Designing a minibinder against a cache domain-containing protein

The surface this binder covers lies on a cache domain-containing protein from Gulosibacter hominis. Strands and a nearby loop present aromatic rings and a leucine, flanked by a histidine-bearing helical region and a loop that mixes nonpolar and charged residues.

Target sequence: MTTIDTIAGRIALRFGEAYRELSSLAADIEQILEQSAAAPDEPFTRAQVTQFQQLADQTLERLPLAKGAGFVVAHTRTAQRDQALQWRVRTETGSVPYRLIHAVAPAHVYEYRHLSWYIAPAEYGCAGFTGPYFDFLCANQLTLTLSVPVFHHGQFAGVTACDIDVPDAEHALLQACGDFSGEAALTNAEGQVICSTTASWLPGDRMDARLGVAIDDGPTRMRLVDVSAH

Starting binder sequence: SLERDLRYAYNAIKIAFIQAFAFYYHTGDEEAFLELYDGVFEEGVDVLRELKRESGLSRDELERMVEDLAEEAYEIFEEDRR

Backbone model:
């Protein structure tokens, strides 16, 4: 019979796979950046943009849980400001590029720089996670974002990242539960509910941050809580 | 149900306000913060207007509800920082 520990392991595998794919994407992007003799003060070439978009599309194909994935250029690389979001958004049959140009108001340019999915890679050189949070860039939907740093000549060049909508995370939790006889909730490190199997616990609800078992995927610090009695 | 949808909306609006407060705390950029805050406020009013369309609430009453959510969000933000 499915236990809380088994469910936690299944979720850890899903999120761990996402980080491995983002790490592979980061390595590929780093290789593209290294092949250019140009300093980081030059715009990306058409060929580089094509490569980033193709790699992002391939990454998204391998991460069915994600609604979008790509490369977010570091805010310090001003020459690539118009190319800052090398991003693909899932469609029914594939993906399409996201165009930052049409979505950017001044506030949108700064919107993610304070979020841990950007801060952790940018300031500490490690993988990042944020959720649940409201994605001002892409929709009126609660979102999870996973990220991995990208470097160019030892300097932070940006992140690879993927977005998961909370409803899709909920579906993944339901699948991971299988024949589990109770109810479960997935929380972030602060005890804030990301999703659950019961209407008693909605995204954004708060519980004691110490409850549950750890999701051992490394960066997220999520926990899985048995809420059967609640 | 309408009860569930309202609870979800309250949570989402509070999360969005917490993000705006965190943005201001981290960056110190007041102008950008005010734009974010006003955007969350407007969206919050629109969402609540639709969900409570049969309740007869005035615009002022809906605005007060969103203000209360912002105050709750600020209290949560402050508690989380500690």
């Amino acid at each position: 019979m499915t236990t809380i520990d088994t469910i936690a392991g299944r979720i850890a595998l899903r999120f761990g796979e996402a980080y491995r794919e983002l790490s592979s994407l980061a390595a590929d992007i780093e290789q593209i950046l290294e092949q250019s003799a140009a300093a980081p003060d030059e715009p990306f070439t058409r060929a580089q943009v094509t490569q980033f978009q193709q790699l992002a599309d391939q990454t998204l194909e391998r991460l069915p849980l994600a609604k979008g994935a790509g490369f977010v250029v570091a805010h310090t690389r001003t020459a690539q400001r118009d190319q800052a979001l090398q991003w693909r958004v899932r469609t029914e049959t594939g993906s399409v590029p996201y165009r930052l140009i049409h979505a950017v108001a001044p506030a949108h340019v700064y919107e993610y720089r304070h979020l841990s999915w950007y801060i952790a890679p940018a300031e500490y050189g490690c993988a990042g996670f944020t959720g649940p949070y409201f994605d001002f860039l892409c929709a009126n939907q609660l979102t999870l974002t996973l990220s991995v740093p990208v470097f160019h000549h030892g300097q932070f060049a940006g992140v690879t990242a993927c977005d998961i909508d909370v409803p899709d995370a909920e579906h993944a939790l339901l699948q991971a539960c299988g024949d589990f006889s109770g109810e479960a909730a997935l929380t972030n490190a602060e005890g804030q509910v990301i999703c659950s199997t019961t209407a008693s616990w909605l995204p954004g609800d708060r519980m004691d941050a110490r409850l549950g078992v750890a999701i051992d995927d490394g960066p997220t610090r999520m926990r899985l809580v048995d809420v059967s009695a609640h | 149900s309408l009860e569930r949808d309202l609870r979800y909306a309250y949570n989402a609006i509070k999360i969005a306000f917490i993000q705006a407060f965190a943005f201001y705390y981290h960056t110190g950029d007041e102008e950008a913060f005010l734009e974010l805050y006003d955007g969350v406020f407007e969206e919050g009013v629109d969402v609540l207007r639709e969900l409570k369309r049969e309740s007869g609430l005035s615009r002022d009453e809906l605005e007060r509800m969103v203000e209360d959510l912002a105050e709750e969000a600020y209290e949560i933000f402050e508690e989380d920082r500690r």

All structures and outcomes here are predictions from a model, and none has been checked by experiment.

At the start, binder helix 1 makes most of the contacts. Its Arg7, Tyr8 and Asn11 meet the target loop from Leu202 to Asp205, its Ile15 and Gln19 rest on target Tyr133, and its Phe23 and His26 touch target His114. Helix 2 leans on target Phe136. Each mutant is made from, and compared with, the best design so far, called the template.

The mutant H26F+G39F comes out ahead in the prediction and becomes the template. Binder Phe26 keeps the histidine's contact with target His114 and adds Arg113. Gly39, in binder helix 2, has no stable partner, whereas Phe39 reaches target Val104, Ala105, Pro106 and Phe136. Burying more nonpolar surface plausibly helps, though neither change can be credited alone.

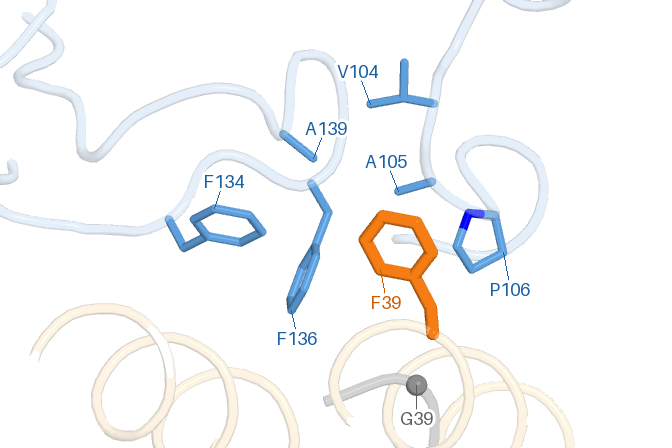
G39F near target Val104, Pro106 and Phe136, with the old residue gray, the new one orange and the target's residues blue. Each close-up shows one of several predicted models, with close polar atoms joined by dashes; the description keeps to bonds found in a majority of the models.

F26Y is predicted to be harmless, with no real gain, so the template keeps Phe26. The tyrosine still lies against target Arg113 and His114, and it adds a contact with Ile119 and a hydrogen bond to Glu123. That bond may only repay the cost of shedding water.

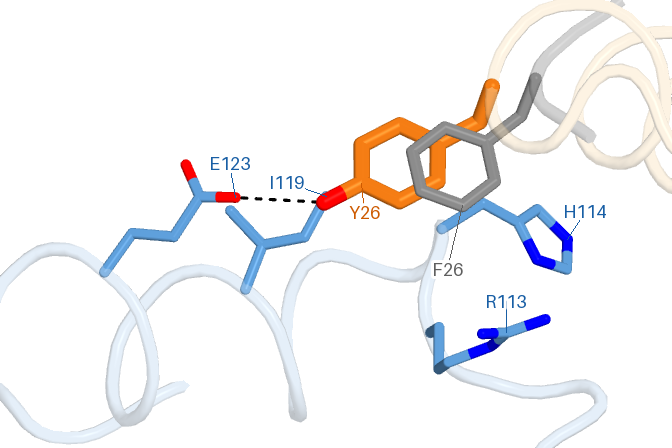
F26Y with target Arg113, His114, Ile119 and Glu123.

N11L+F39L falls far behind in the prediction, and the binder cannot be placed reliably. The template's Asn11 hydrogen-bonds to target Asp205 and the Pro203 backbone, which a leucine side chain cannot do. The ring at binder position 39 disappears too, so either loss could be responsible.

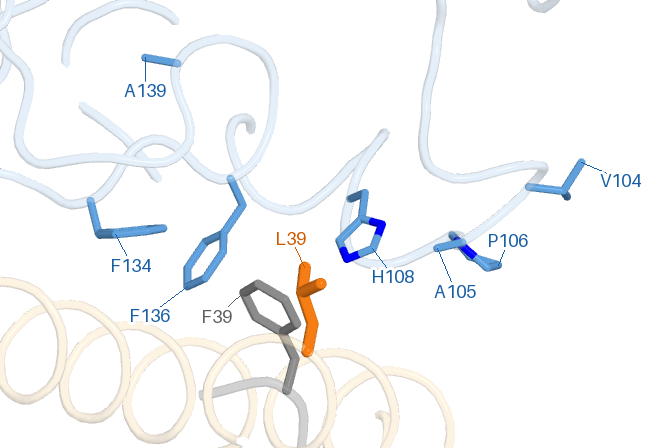
F39L beside target Val104, Pro106 and Phe136.

R7W+Q19L is predicted to bind much more weakly, with no trustworthy bound arrangement. In the template, Arg7 forms a salt bridge with target Asp205, and Gln19 hydrogen-bonds to the backbone of target Phe134. Removing the charge and the amide probably costs these interactions, although their effects cannot be separated.

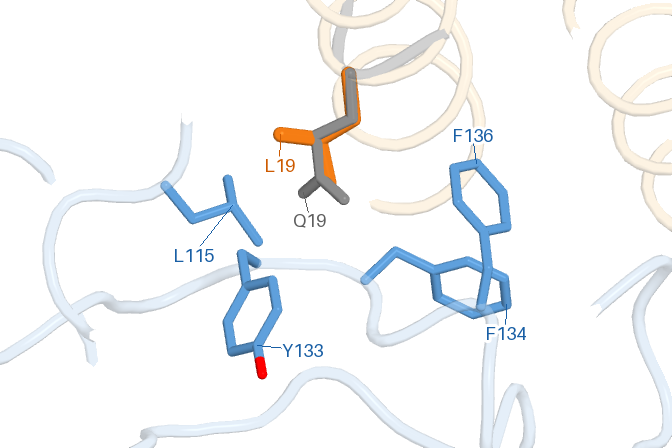
Q19L, overlaid on the template's pose, with target Tyr133, Phe134 and Phe136.

F39Y comes out level in the prediction, and Phe39 stays. The tyrosine keeps target Phe136 but gives up Val104, Ala105 and Pro106. This suggests that an aromatic ring against Phe136 matters more than those other contacts.

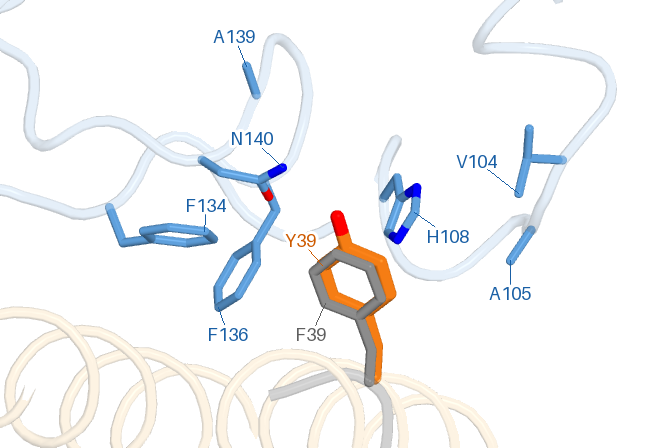
F39Y with target Val104, Ala105 and Phe136.

N11R+Q19M is predicted to be very harmful, leaving the binder's placement uncertain. Arginine may be too long for the site binder Asn11 occupies beside target Pro203 and Asp205. Methionine resembles binder Gln19 in size but lacks the amide that bonds to the target backbone. Either could explain the drop.

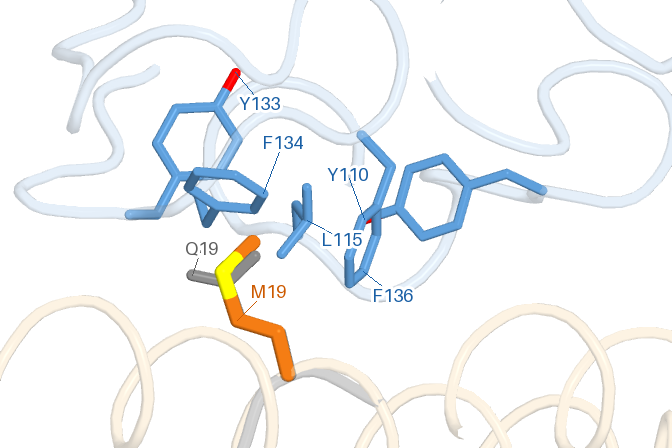
Q19M, overlaid on the template's pose, with target Tyr133, Phe134 and Phe136.

With Y8E+F26I, predicted binding is far weaker, and no dependable complex emerges. Binder Tyr8 lies against target Leu142 and Pro203 and hydrogen-bonds to Gln141, so glutamate would bring a charge to a largely nonpolar spot. Isoleucine also removes the ring beside target His114, and may share the blame.

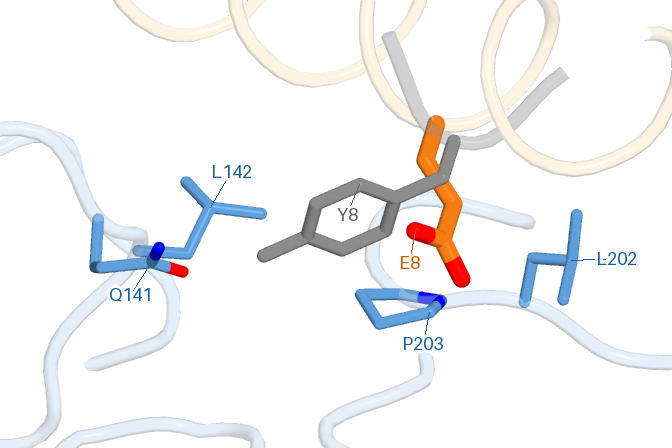
Y8E with target Gln141, Leu142, Leu202 and Pro203.

S1D+F39S comes out behind in the prediction. Neither serine nor aspartate at the binder's first position holds on to the target, while Ser39 loses every contact the ring made. The missing ring is the likelier cause, though it is not tested alone.

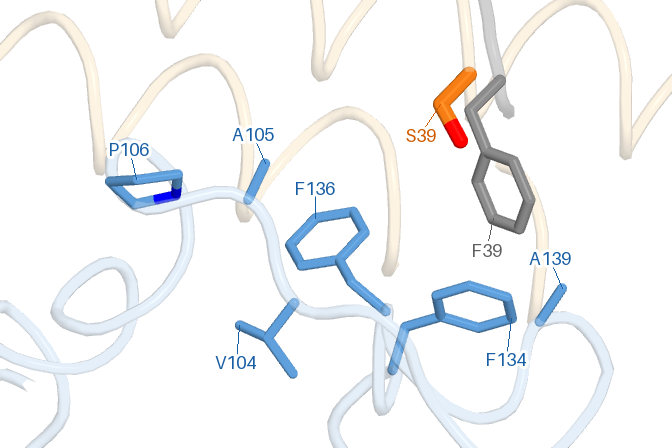
F39S with target Val104, Pro106 and Phe136.

Y8I+Q19Y is predicted to bind much more weakly. Binder Ile8 touches target Leu202 and Pro203 but no longer Leu142 or Gln141. Binder Tyr19 rests on target Leu115 and Phe136, abandoning Tyr133 and the backbone bond to Phe134. The new packing apparently fails to replace what is lost.

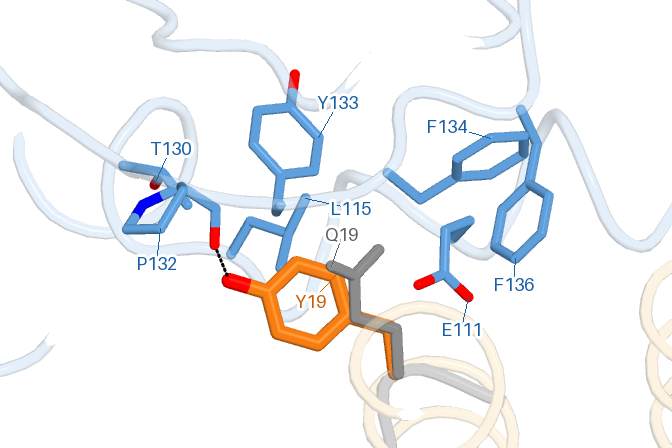
Q19Y with target Leu115, Tyr133, Phe134 and Phe136.

On its own, Q19K lands far behind in the prediction. The lysine retains target Tyr133 and the bond to the Phe134 backbone, and shifts its other packing from Phe134 to Phe136. These modest differences do not explain so large a drop; partly burying a positive charge may be the cost.

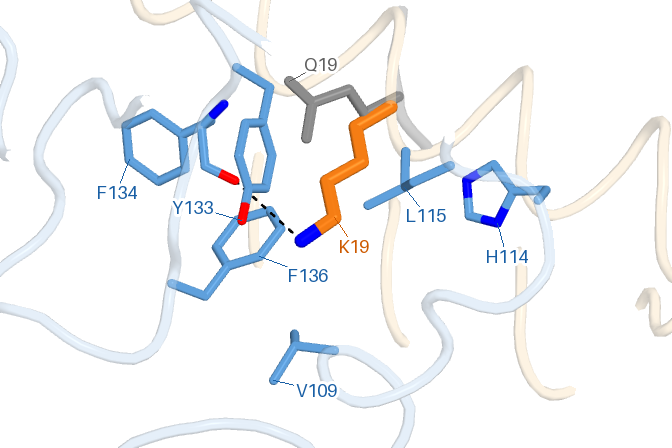
Q19K with target Tyr133, Phe134 and Phe136.

A20P+F39M is predicted to be harmful. Binder position 20 has no lasting target contact before or after, but proline may distort helix 1 right beside Gln19. The flexible Met39 also keeps none of the ring's contacts, so both changes are suspect.

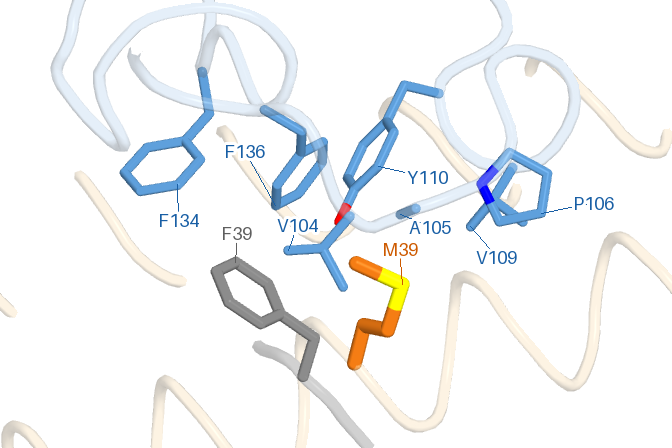
F39M with target Val104, Pro106 and Phe136.

E35D makes little difference to the prediction and is not kept. In binder helix 2, Glu35 only grazes target Pro106, His108 and Val109. The shorter aspartate hydrogen-bonds to His108, but such a bond may be worth little where water can compete.

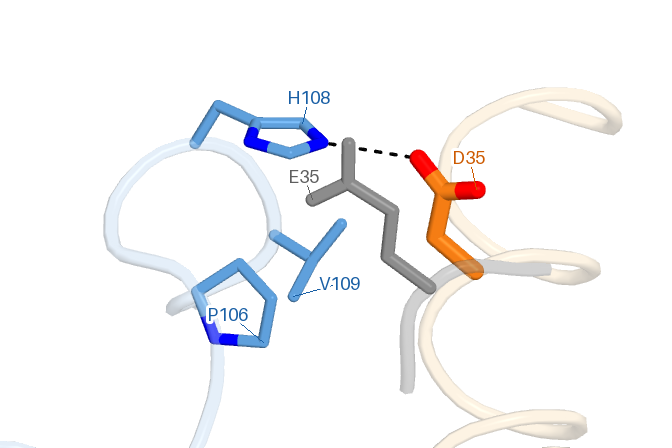
E35D with target Pro106, His108 and Val109.

E43L is predicted to bind more tightly and becomes the template. Glu43, in binder helix 2, has no regular partner, whereas leucine settles against target Phe134, probably shielding that ring from water. Nearby, binder Leu36 and Phe39 pick up target His108, and Phe39 leaves target Ala105 and Pro106.

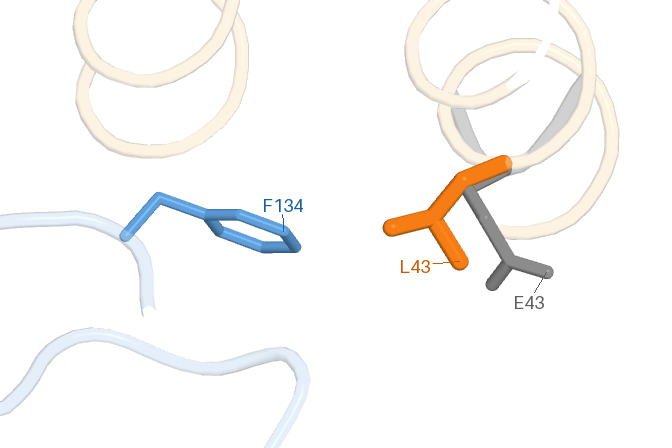
E43L beside target Phe134.

L43N comes out behind this new template in the prediction. Asparagine is close to leucine in size but polar, and the contact with target Phe134 disappears, as do those of binder Leu36 and Phe39 with target His108. This supports a preference for a nonpolar side chain here.

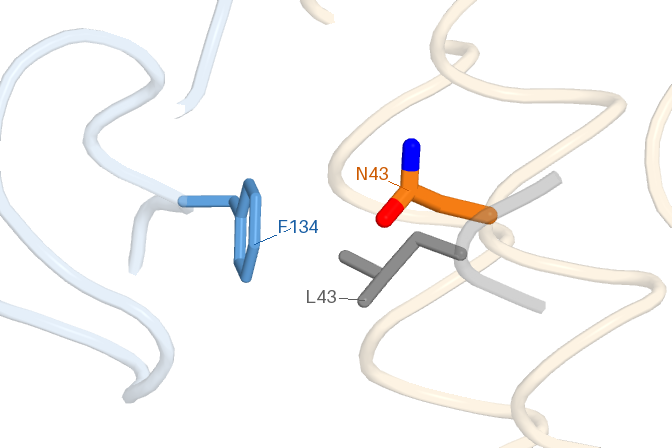
L43N beside target Phe134.

For R7Q+F39L, the prediction is weaker binding. Binder Gln7 still touches target Leu202 but loses the salt bridge to Asp205 and the hydrogen bond to the Ala199 backbone. Binder Leu39 merely brushes target Phe136, where the ring meets His108, Phe134, Phe136 and Asn140. Either loss could account for the result.

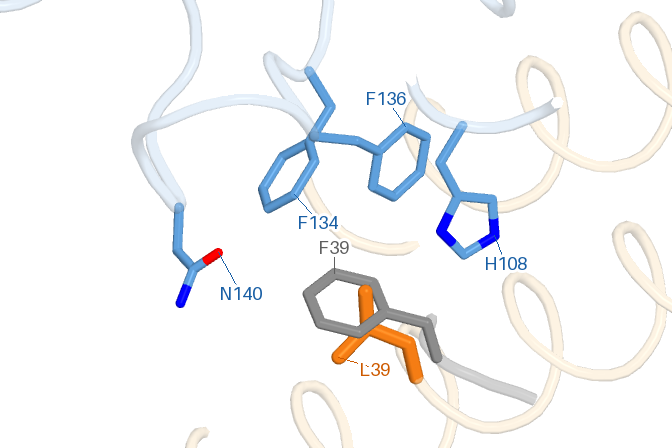
F39L with target His108, Phe134, Phe136 and Asn140.

The best design overall is H26F+G39F+E43L, which comes out far ahead of the start in the prediction and has a confidently modelled interface.

Final binder sequence: SLERDLRYAYNAIKIAFIQAFAFYYFTGDEEAFLELYDFVFELGVDVLRELKRESGLSRDELERMVEDLAEEAYEIFEEDRR

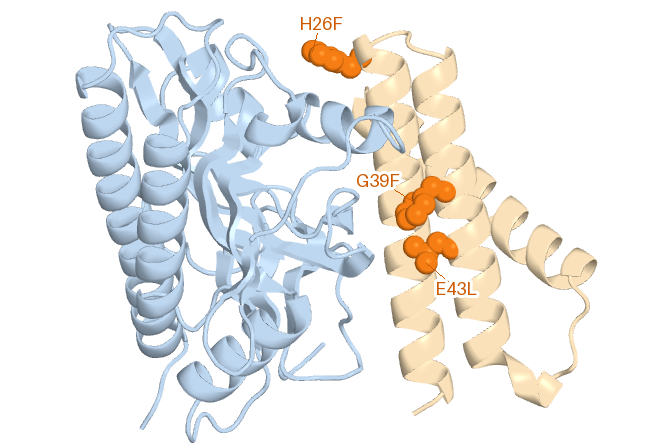
The final complex, with the target pale blue, the binder pale orange and the side chains from H26F+G39F+E43L as orange spheres.

The predictions favor a binder that combines specific polar contacts on helix 1 with nonpolar cover over target Phe134 and Phe136. On helix 1, that means keeping Arg7 and Asn11 facing target Asp205, Tyr8 against target Leu142 and Pro203, and the neutral amide of Gln19 at the target Phe134 backbone. Of these, only Gln19 is changed in isolation. Binder position 26 accepts phenylalanine or tyrosine beside target His114.

On helix 2, the predictions favor an aromatic ring at position 39 and a nonpolar side chain such as leucine at 43. They argue against lysine at 19 and polar residues at 43 and, less directly, against nonaromatic residues at 39 and proline within helix 1. Extra hydrogen bonds from positions 26 and 35 bring no predicted gain.